# Exploring a nanobody interface on a tetratricopeptide repeat protein

The target is a tetratricopeptide repeat-containing protein from Flavobacterium caeni, possibly just one domain of it: MAGDLQNFPVLLAKIHLATAAIQTTQARYTDADKNYDAAWTILQRNQLEQSTIAAEALHGKGMVALQQRKYGLAETMFNQVLSFPLVDRYTKAST

The starting binder is a 112-residue nanobody: EVQLVESGGGLVQAGGSLRLSCVASGILSSDSVMAWYRQPPGNERDWVATISKFGTNYADSVKGRFTVSRDNAKNTLYLQMNSLEPEDTATYYCWDSEYDIWGQGTLVTVSS

Computed backbone of the complex, before any changes:
């Protein structure tokens, strides 16, 4: 079953995003960052780095930074999210 | 203490090009997030471009004209600015996430 996920890179990336979001609420920031990075790597390999899902990964990195009170990093990550052409209304509102 | 020093600003005609440099006085992690911001006269500071392990991202107003890059061996961040327009006139600042520090800025003036 895990091997089948390699054929569904968007699903695998979304699993990493969901895991990272949970870890962020648990204050497991190092683990959350690793899962956001993993999602990004999958998306980049599949030429999806301009996708809404890629924007979600960057937004998640910004939230991790914000929870750690790294406000400059959070701002910079959120500015990148706002530059995505497909960023949905909810993502922009929460930044 | 690490300091960032921007250089390469000046007066340029519209349509021209400039390359800005930002040199760090100390060692920065290759994993740090670095960014260029700019502050037009009398206005708030705006984000321009970011470089990180995720690659590069650009504000819509500069996409296709500006390129950010870094040389880790020289501790230097670059901003190549092509097809400059008068609205690009601003003081340009370099920022680093590792120390959350800003440079003092370099002025770019684009005349019509």
């Amino acid at each position: 079953m895990a091997g089948d996920l390699q054929n569904f890179p968007v699903l695998l990336a979304k699993i990493h995003l969901a895991t990272a979001a949970i870890q962020t609420t648990q204050a497991r920031y190092t683990d959350a960052d690793k899962n956001y990075d993993a999602a990004w790597t999958i998306l980049q390999r599949n030429q999806l780095e301009q996708s809404t899902i890629a924007a979600e990964a960057l937004h998640g990195k910004g939230m991790v930074a914000l929870q750690q009170r790294k406000y400059g990093l959070a701002e910079t990550m959120f500015n990148q999210v706002l530059s995505f052409p497909l960023v949905d209304r909810y993502t922009k509102a929460s930044t | 203490e690490v300091q960032l020093v921007e250089s390469g600003g000046g007066l340029v005609q519209a349509g021209g090009s400039l390359r800005l440099s930002c040199v760090a006085s100390g060692i920065l992690s290759s994993d740090s997030v670095m960014a260029w911001y700019r502050q037009p006269p009398g206005n708030e500071r705006d984000w321009v471009a970011t470089i990180s392990k995720f690659g590069t991202n650009y504000a819509d107003s500069v996409k296709g004209r500006f390129t950010v890059s870094r040389d880790n061996a020289k501790n230097t961040l670059y901003l190549q600015m092509n097809s400059l327009e008068p609205e690009d006139t601003a003081t340009y600042y370099c920022w680093d996430s590792e120390y959350d520090i800003w440079g003092q800025g370099t002025l770019v003036t684009v005349s019509s």

The site is mostly helical. The binder's CDR2 loop meets the target around Asp37, Trp40 and Gln80, while Trp95 in CDR3 rests on the target's Gly72, Leu73 and Thr76. Binder framework residues also reach the target's Thr76, Asn79, Gln80 and Ser83. Numbering runs sequentially along each chain and follows no antibody scheme.

Every structure and binding outcome here is a prediction, with no laboratory measurement behind it. Each design modifies the current lead, meaning the best design so far, and is compared with it.

## 1. What do T50R and W95L do together?

The pair is predicted to impair binding severely. The binder's Thr50 originally lies against the target's Thr76 and Gln80, and Trp95 covers Gly72, Leu73 and Thr76. No reliable pose emerges for the variant. Arginine may crowd the first spot, or leucine may underfill the second.

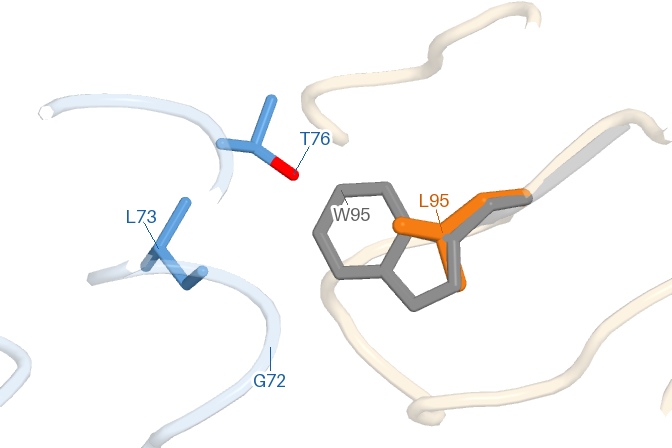
W95L is overlaid on the earlier pose near the target's Gly72, Leu73 and Thr76, with the old side chain gray, the new one orange and target residues blue. These views use one predicted model apiece and draw its polar contacts as dashes; the discussion ignores those that don't recur across predictions.

## 2. How does the binder respond to V33I, F54Y and E98D?

These substitutions are predicted to improve binding, and all are carried forward. Like phenylalanine, the binder's Tyr54 nestles against the target's Trp40, Leu58, Lys61 and Met77. It gives up a backbone hydrogen bond to Trp40 but forms hydrogen bonds with Asp37 and Lys61.

In CDR1, Val33 rests on the target's Leu73, whereas Ile33 only grazes it and nearby residues. Neither acid at binder position 98 makes lasting contact. The tyrosine hydroxyl is a plausible contributor, though this design cannot apportion credit.

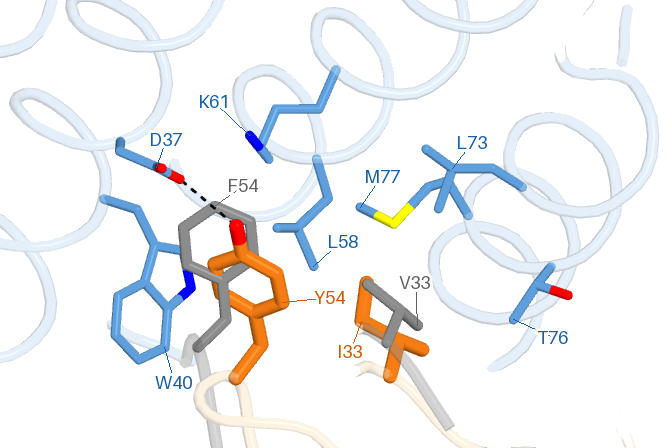
F54Y and V33I appear with the target's Asp37, Trp40, Leu58, Lys61, Leu73, Thr76 and Met77.

## 3. What follows from Y54W, N57Q and D100Y?

A large impairment of binding is predicted, with no dependable pose. In the current lead, Tyr54 bonds to the target's Asp37 and Lys61, Asn57 bonds to Gln80 and Ser83, and CDR3's Asp100 brushes Gly72 and Leu73. Every replacement is bigger, so crowding is possible, but no single substitution can be blamed.

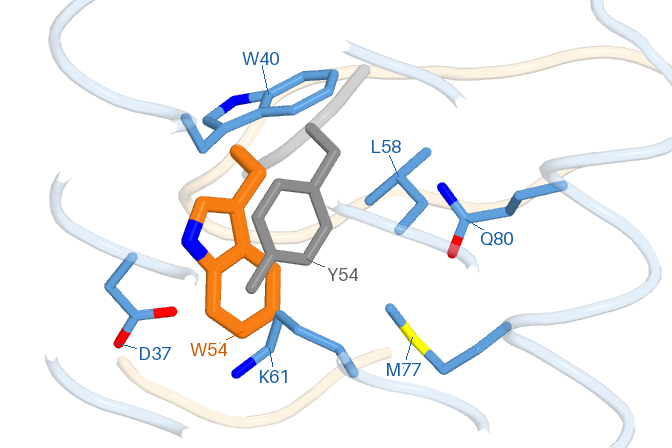
Y54W is shown among the target's Asp37, Trp40, Leu58, Lys61, Met77 and Gln80.

## 4. What is the effect of S97D in CDR3?

S97D is predicted to impair binding. The binder's Ser97 skims the target's Leu73, while aspartate presses against it. Closer contact may be costly here because leucine offers nothing to replace the water around a charged carboxylate.

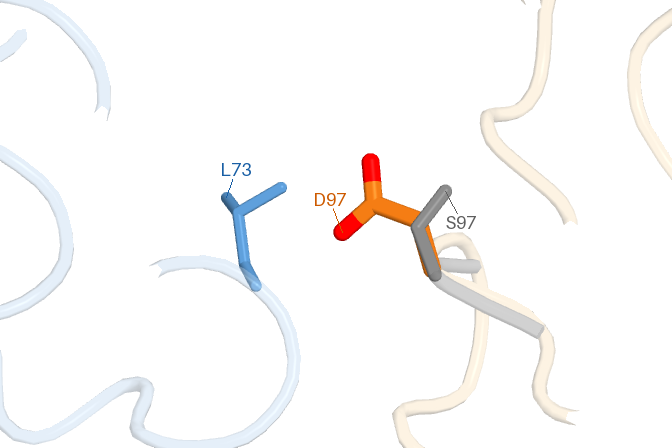
S97D is drawn beside the target's Leu73.

## 5. What happens with K53L and Y54S?

Together they are predicted to impair binding sharply. The current lead's Lys53 forms a salt bridge with the target's Asp37, and Tyr54 occupies the neighboring pocket by Trp40. Leucine has no charge and serine no ring, which may explain why the variant finds no convincing pose.

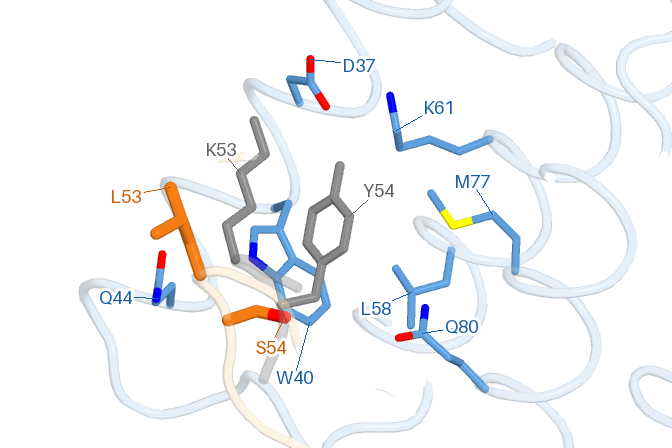
Y54S and K53L appear near the target's Asp37, Trp40, Gln44, Leu58, Lys61, Met77 and Gln80.

## 6. How do K53D and Y54R compare with the current lead?

This combination is predicted to impair binding greatly. The binder's Asp53 makes no stable contact, and Arg54 takes over the salt bridge to the target's Asp37. Arginine still lies against Trp40 but loses tyrosine's contacts with Leu58, Lys61 and Met77. The binder's Tyr37 gains a hydrogen bond to the target's Asn79, yet these polar contacts apparently cannot offset the losses.

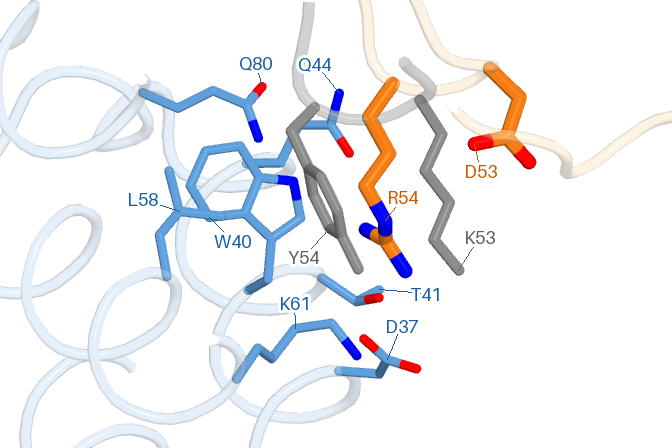
Y54R and K53D are shown with the target's Asp37, Trp40, Thr41, Gln44, Leu58, Lys61 and Gln80.

## 7. What do N57Y and Y58F bring to CDR2?

They are predicted to improve binding, and both join the current lead. The binder's Asn57 hydrogen-bonds to the target's Gln80 and Ser83, while Tyr57 trades those bonds for packing against Gln80 and Phe84. Binder residue 58 only brushes Ser83 with either ring. The new contact between aromatic side chains is the likelier explanation, although neither substitution is tested alone.

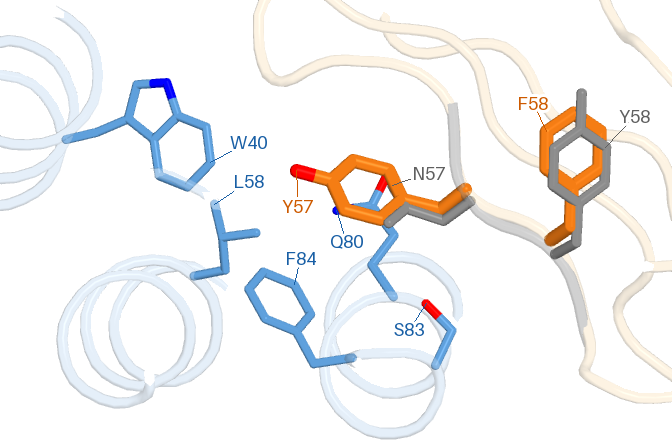
N57Y and Y58F appear with the target's Trp40, Leu58, Gln80, Ser83 and Phe84.

## 8. What does S52G change?

S52G is predicted to improve binding and is kept. The binder's Ser52 makes slight contact with the target's Gln80, and glycine makes no persistent contact. Elsewhere, the binder's Tyr37 gains a hydrogen bond to the backbone of the target's Thr76. Removing the side chain may let CDR2 settle differently, so the benefit is probably indirect.

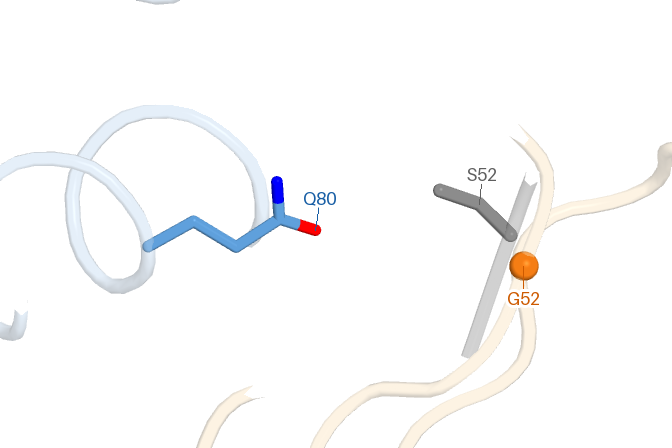
S52G is drawn next to the target's Gln80.

## 9. Where do K53H, W95M and D100S take the design?

The trio is predicted to impair binding substantially. The binder's His53 loses lysine's salt bridge to the target's Asp37. Met95 retains contact with Gly72 but not Leu73 or Thr76, and the binder's Tyr37 loses its bond to the Thr76 backbone.

In exchange, the binder's Ser100 bonds to the target's Gly72 backbone and Ser97 meets Thr76. These gains seem too small to replace a charge pair and a broad ring.

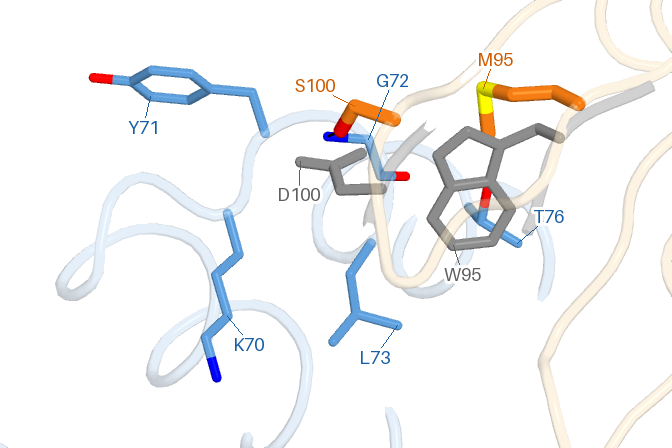
W95M and D100S are shown beside the target's Lys70, Tyr71, Gly72, Leu73 and Thr76.

## 10. What comes of pairing Y54R with D100Y?

The prediction is severely impaired binding, without a trustworthy pose. The binder's Tyr54 normally fills the pocket containing the target's Lys61, whose charge could repel arginine. Asp100 lightly touches the target from Lys70 to Leu73, where tyrosine might be too bulky. Either substitution could be responsible.

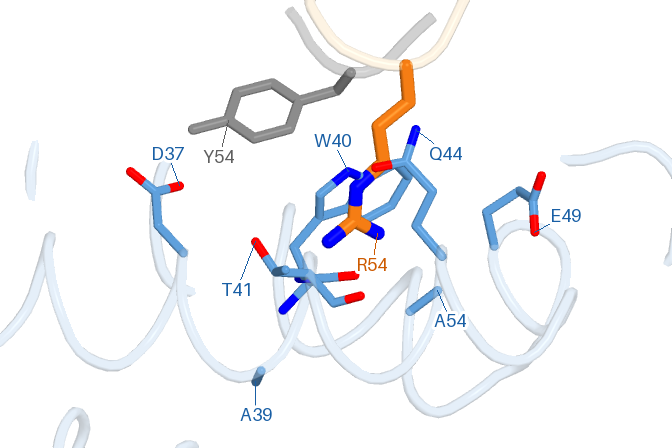
Y54R is overlaid on the earlier pose with the target's Asp37, Ala39, Trp40, Thr41, Gln44, Glu49 and Ala54.

## 11. How do Y54L and D100Q fare?

They are predicted to impair binding heavily, and the variant's placement is uncertain. Leucine at binder position 54 stays hydrophobic but cannot reproduce tyrosine's hydrogen bonds to the target's Asp37 and Lys61. Glutamine removes the binder's negative charge near Lys70. Their separate effects remain unknown.

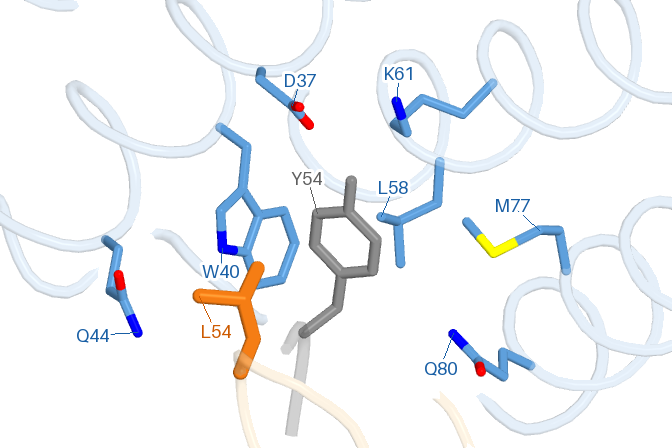
Y54L is superimposed on the earlier pose among the target's Asp37, Trp40, Gln44, Leu58, Lys61, Met77 and Gln80.

## 12. What does Y54I do on its own?

Y54I is predicted to impair binding greatly. Of the target residues that tyrosine touches, isoleucine retains only Trp40. The binder's Lys53 also loses its salt bridge to Asp37, although Thr50 gains a hydrogen bond to the target's Gln80. A short, branched side chain seems unable to fill the pocket and keep the loop in place.

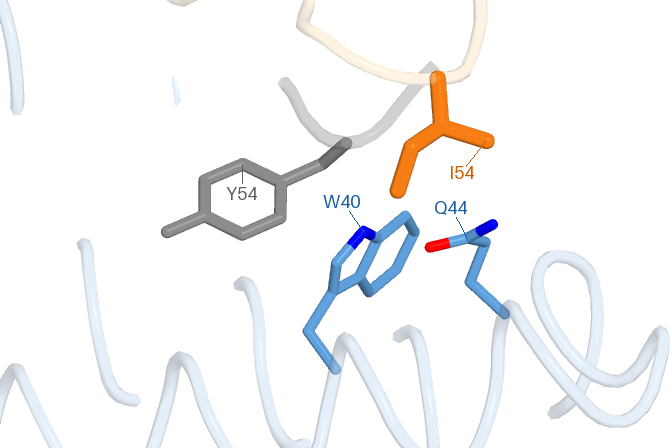
Y54I appears by the target's Trp40 and Gln44, with the old binder overlaid on the new pose.

## 13. What results from A35V, W95F and D100H?

This set is predicted to impair binding steeply and yields no credible pose. In the current lead, CDR1's Ala35 grazes the target's Thr76, Trp95 spans Gly72, Leu73 and Thr76, and Asp100 borders that patch. Valine adds bulk, phenylalanine shrinks the ring and histidine removes a negative charge, so several causes are possible.

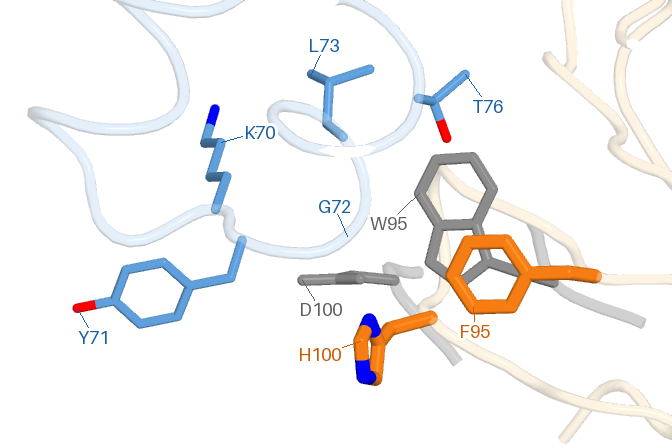
W95F and D100H are drawn with the target's Lys70, Tyr71, Gly72, Leu73 and Thr76.

## 14. How does CDR3 respond to D100P?

D100P alone is predicted to impair binding drastically, leaving no reliable pose. The binder's Asp100 only skims the target's Lys70 through Leu73, too little contact to explain this. Proline restricts the backbone and lacks an amide hydrogen, so it may distort the loop beside Trp95.

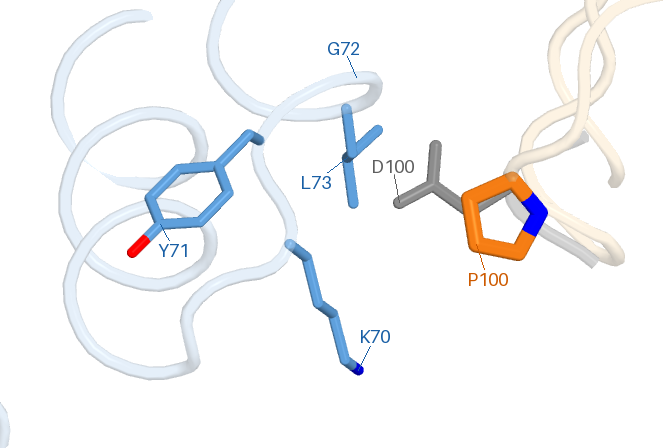
D100P is overlaid on the earlier pose near the target's Lys70, Tyr71, Gly72 and Leu73.

## 15. What happens when Y54F restores the original residue?

The reversion is predicted to impair binding by a wide margin. The binder's Phe54 still rests against the target's Trp40, Leu58, Lys61 and Met77, but loses contact with Asp37 and the hydrogen bond to Lys61. Since only the hydroxyl differs, its polar bonding appears important in the current lead.

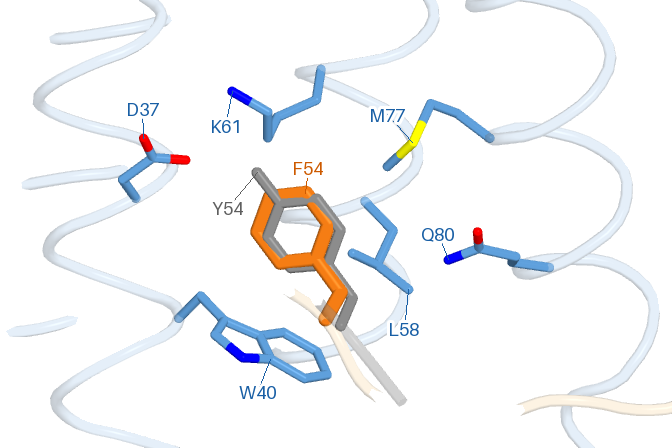
Y54F is shown among the target's Asp37, Trp40, Leu58, Lys61, Met77 and Gln80.

## 16. What difference does Y54D make?

Y54D is predicted to impair binding strongly. The binder's Asp54 touches and hydrogen-bonds to the target's Trp40, and its backbone bonds to Gln44. Tyrosine's other pocket contacts vanish, as does the salt bridge between binder Lys53 and target Asp37. Aspartate is probably too short, and may also repel Asp37.

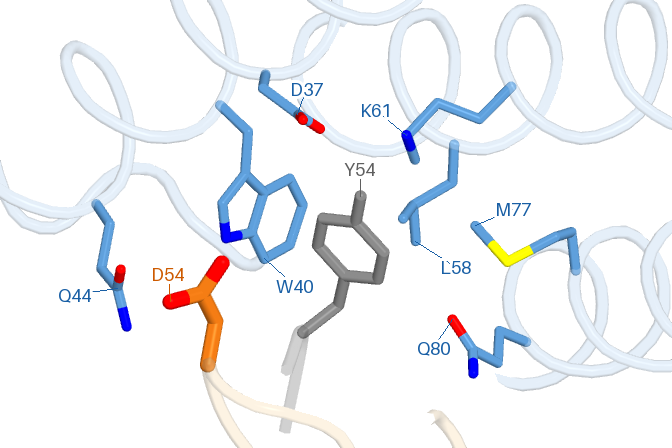
Y54D appears with the target's Asp37, Trp40, Gln44, Leu58, Lys61, Met77 and Gln80.

## 17. How does Y57D affect the interface?

A large impairment of binding is predicted for Y57D. The binder's Asp57 stays against the target's Gln80 and forms a hydrogen bond with it, but loses tyrosine's contact with Phe84. Like the earlier comparison with asparagine, this suggests that aromatic packing suits the spot better than a small polar group.

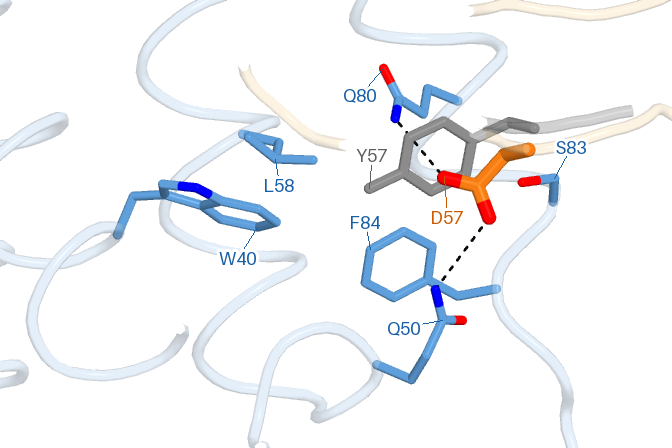
Y57D is drawn with the target's Trp40, Gln50, Leu58, Gln80, Ser83 and Phe84.

## 18. What does D100S do by itself?

D100S is predicted to impair binding, though less than proline does. Aspartate's light contacts with the target's Lys70 through Leu73 disappear, and serine makes no lasting ones. The binder's Asp100 may help shape CDR3 or weakly attract Lys70, but the contacts do not settle this.

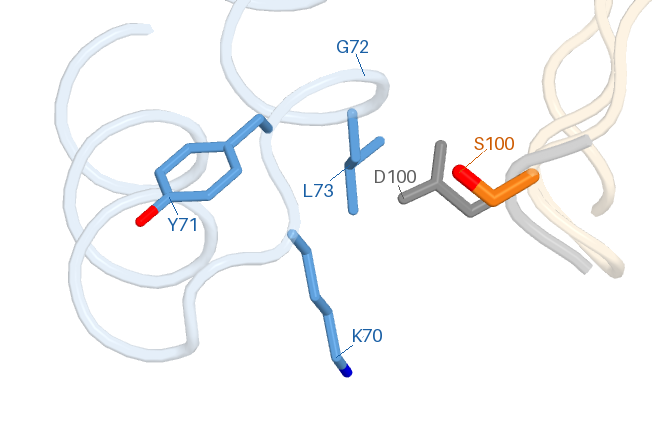
D100S is shown near the target's Lys70, Tyr71, Gly72 and Leu73.

## The resulting design

Design 8 is the best overall, carrying V33I, S52G, F54Y, N57Y, Y58F and E98D. It is predicted to bind far better than the starting nanobody, with moderate confidence in the modelled interface.

Its sequence is: EVQLVESGGGLVQAGGSLRLSCVASGILSSDSIMAWYRQPPGNERDWVATIGKYGTYFADSVKGRFTVSRDNAKNTLYLQMNSLEPEDTATYYCWDSDYDIWGQGTLVTVSS

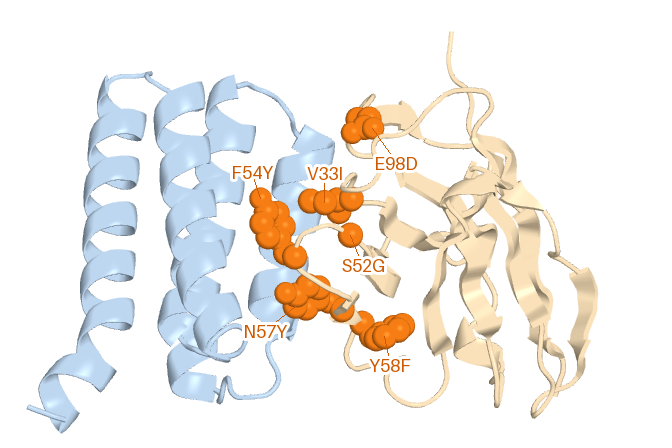
The final complex shows the target in pale blue and the binder in pale orange, with side chains that differ from the start as orange spheres.

## What does this target want from a binder?

The predictions most clearly favor tyrosine at binder position 54, with its ring against the target's Trp40, Leu58, Lys61 and Met77 and hydrogen bonds to Asp37 and Lys61. They also favor an aromatic residue at 57 facing Gln80 and Phe84, glycine at 52 and aspartate at 100.

The binder's Lys53 supplies a positive charge for the target's Asp37, and Trp95 a broad ring over Gly72, Leu73 and Thr76. Both seem worth keeping, although neither is varied alone. The same holds for the compact Thr50. In the final model's framework, Tyr37 bonds to the target's Thr76, Arg45 pairs with Glu75, Trp47 covers Asn79, Gln80 and Ser83, and Lys63 bonds to the Ser83 backbone.

The predictions discourage losing either the ring or the hydroxyl at binder position 54, placing aspartate at 57 or 97, and putting proline or serine at 100.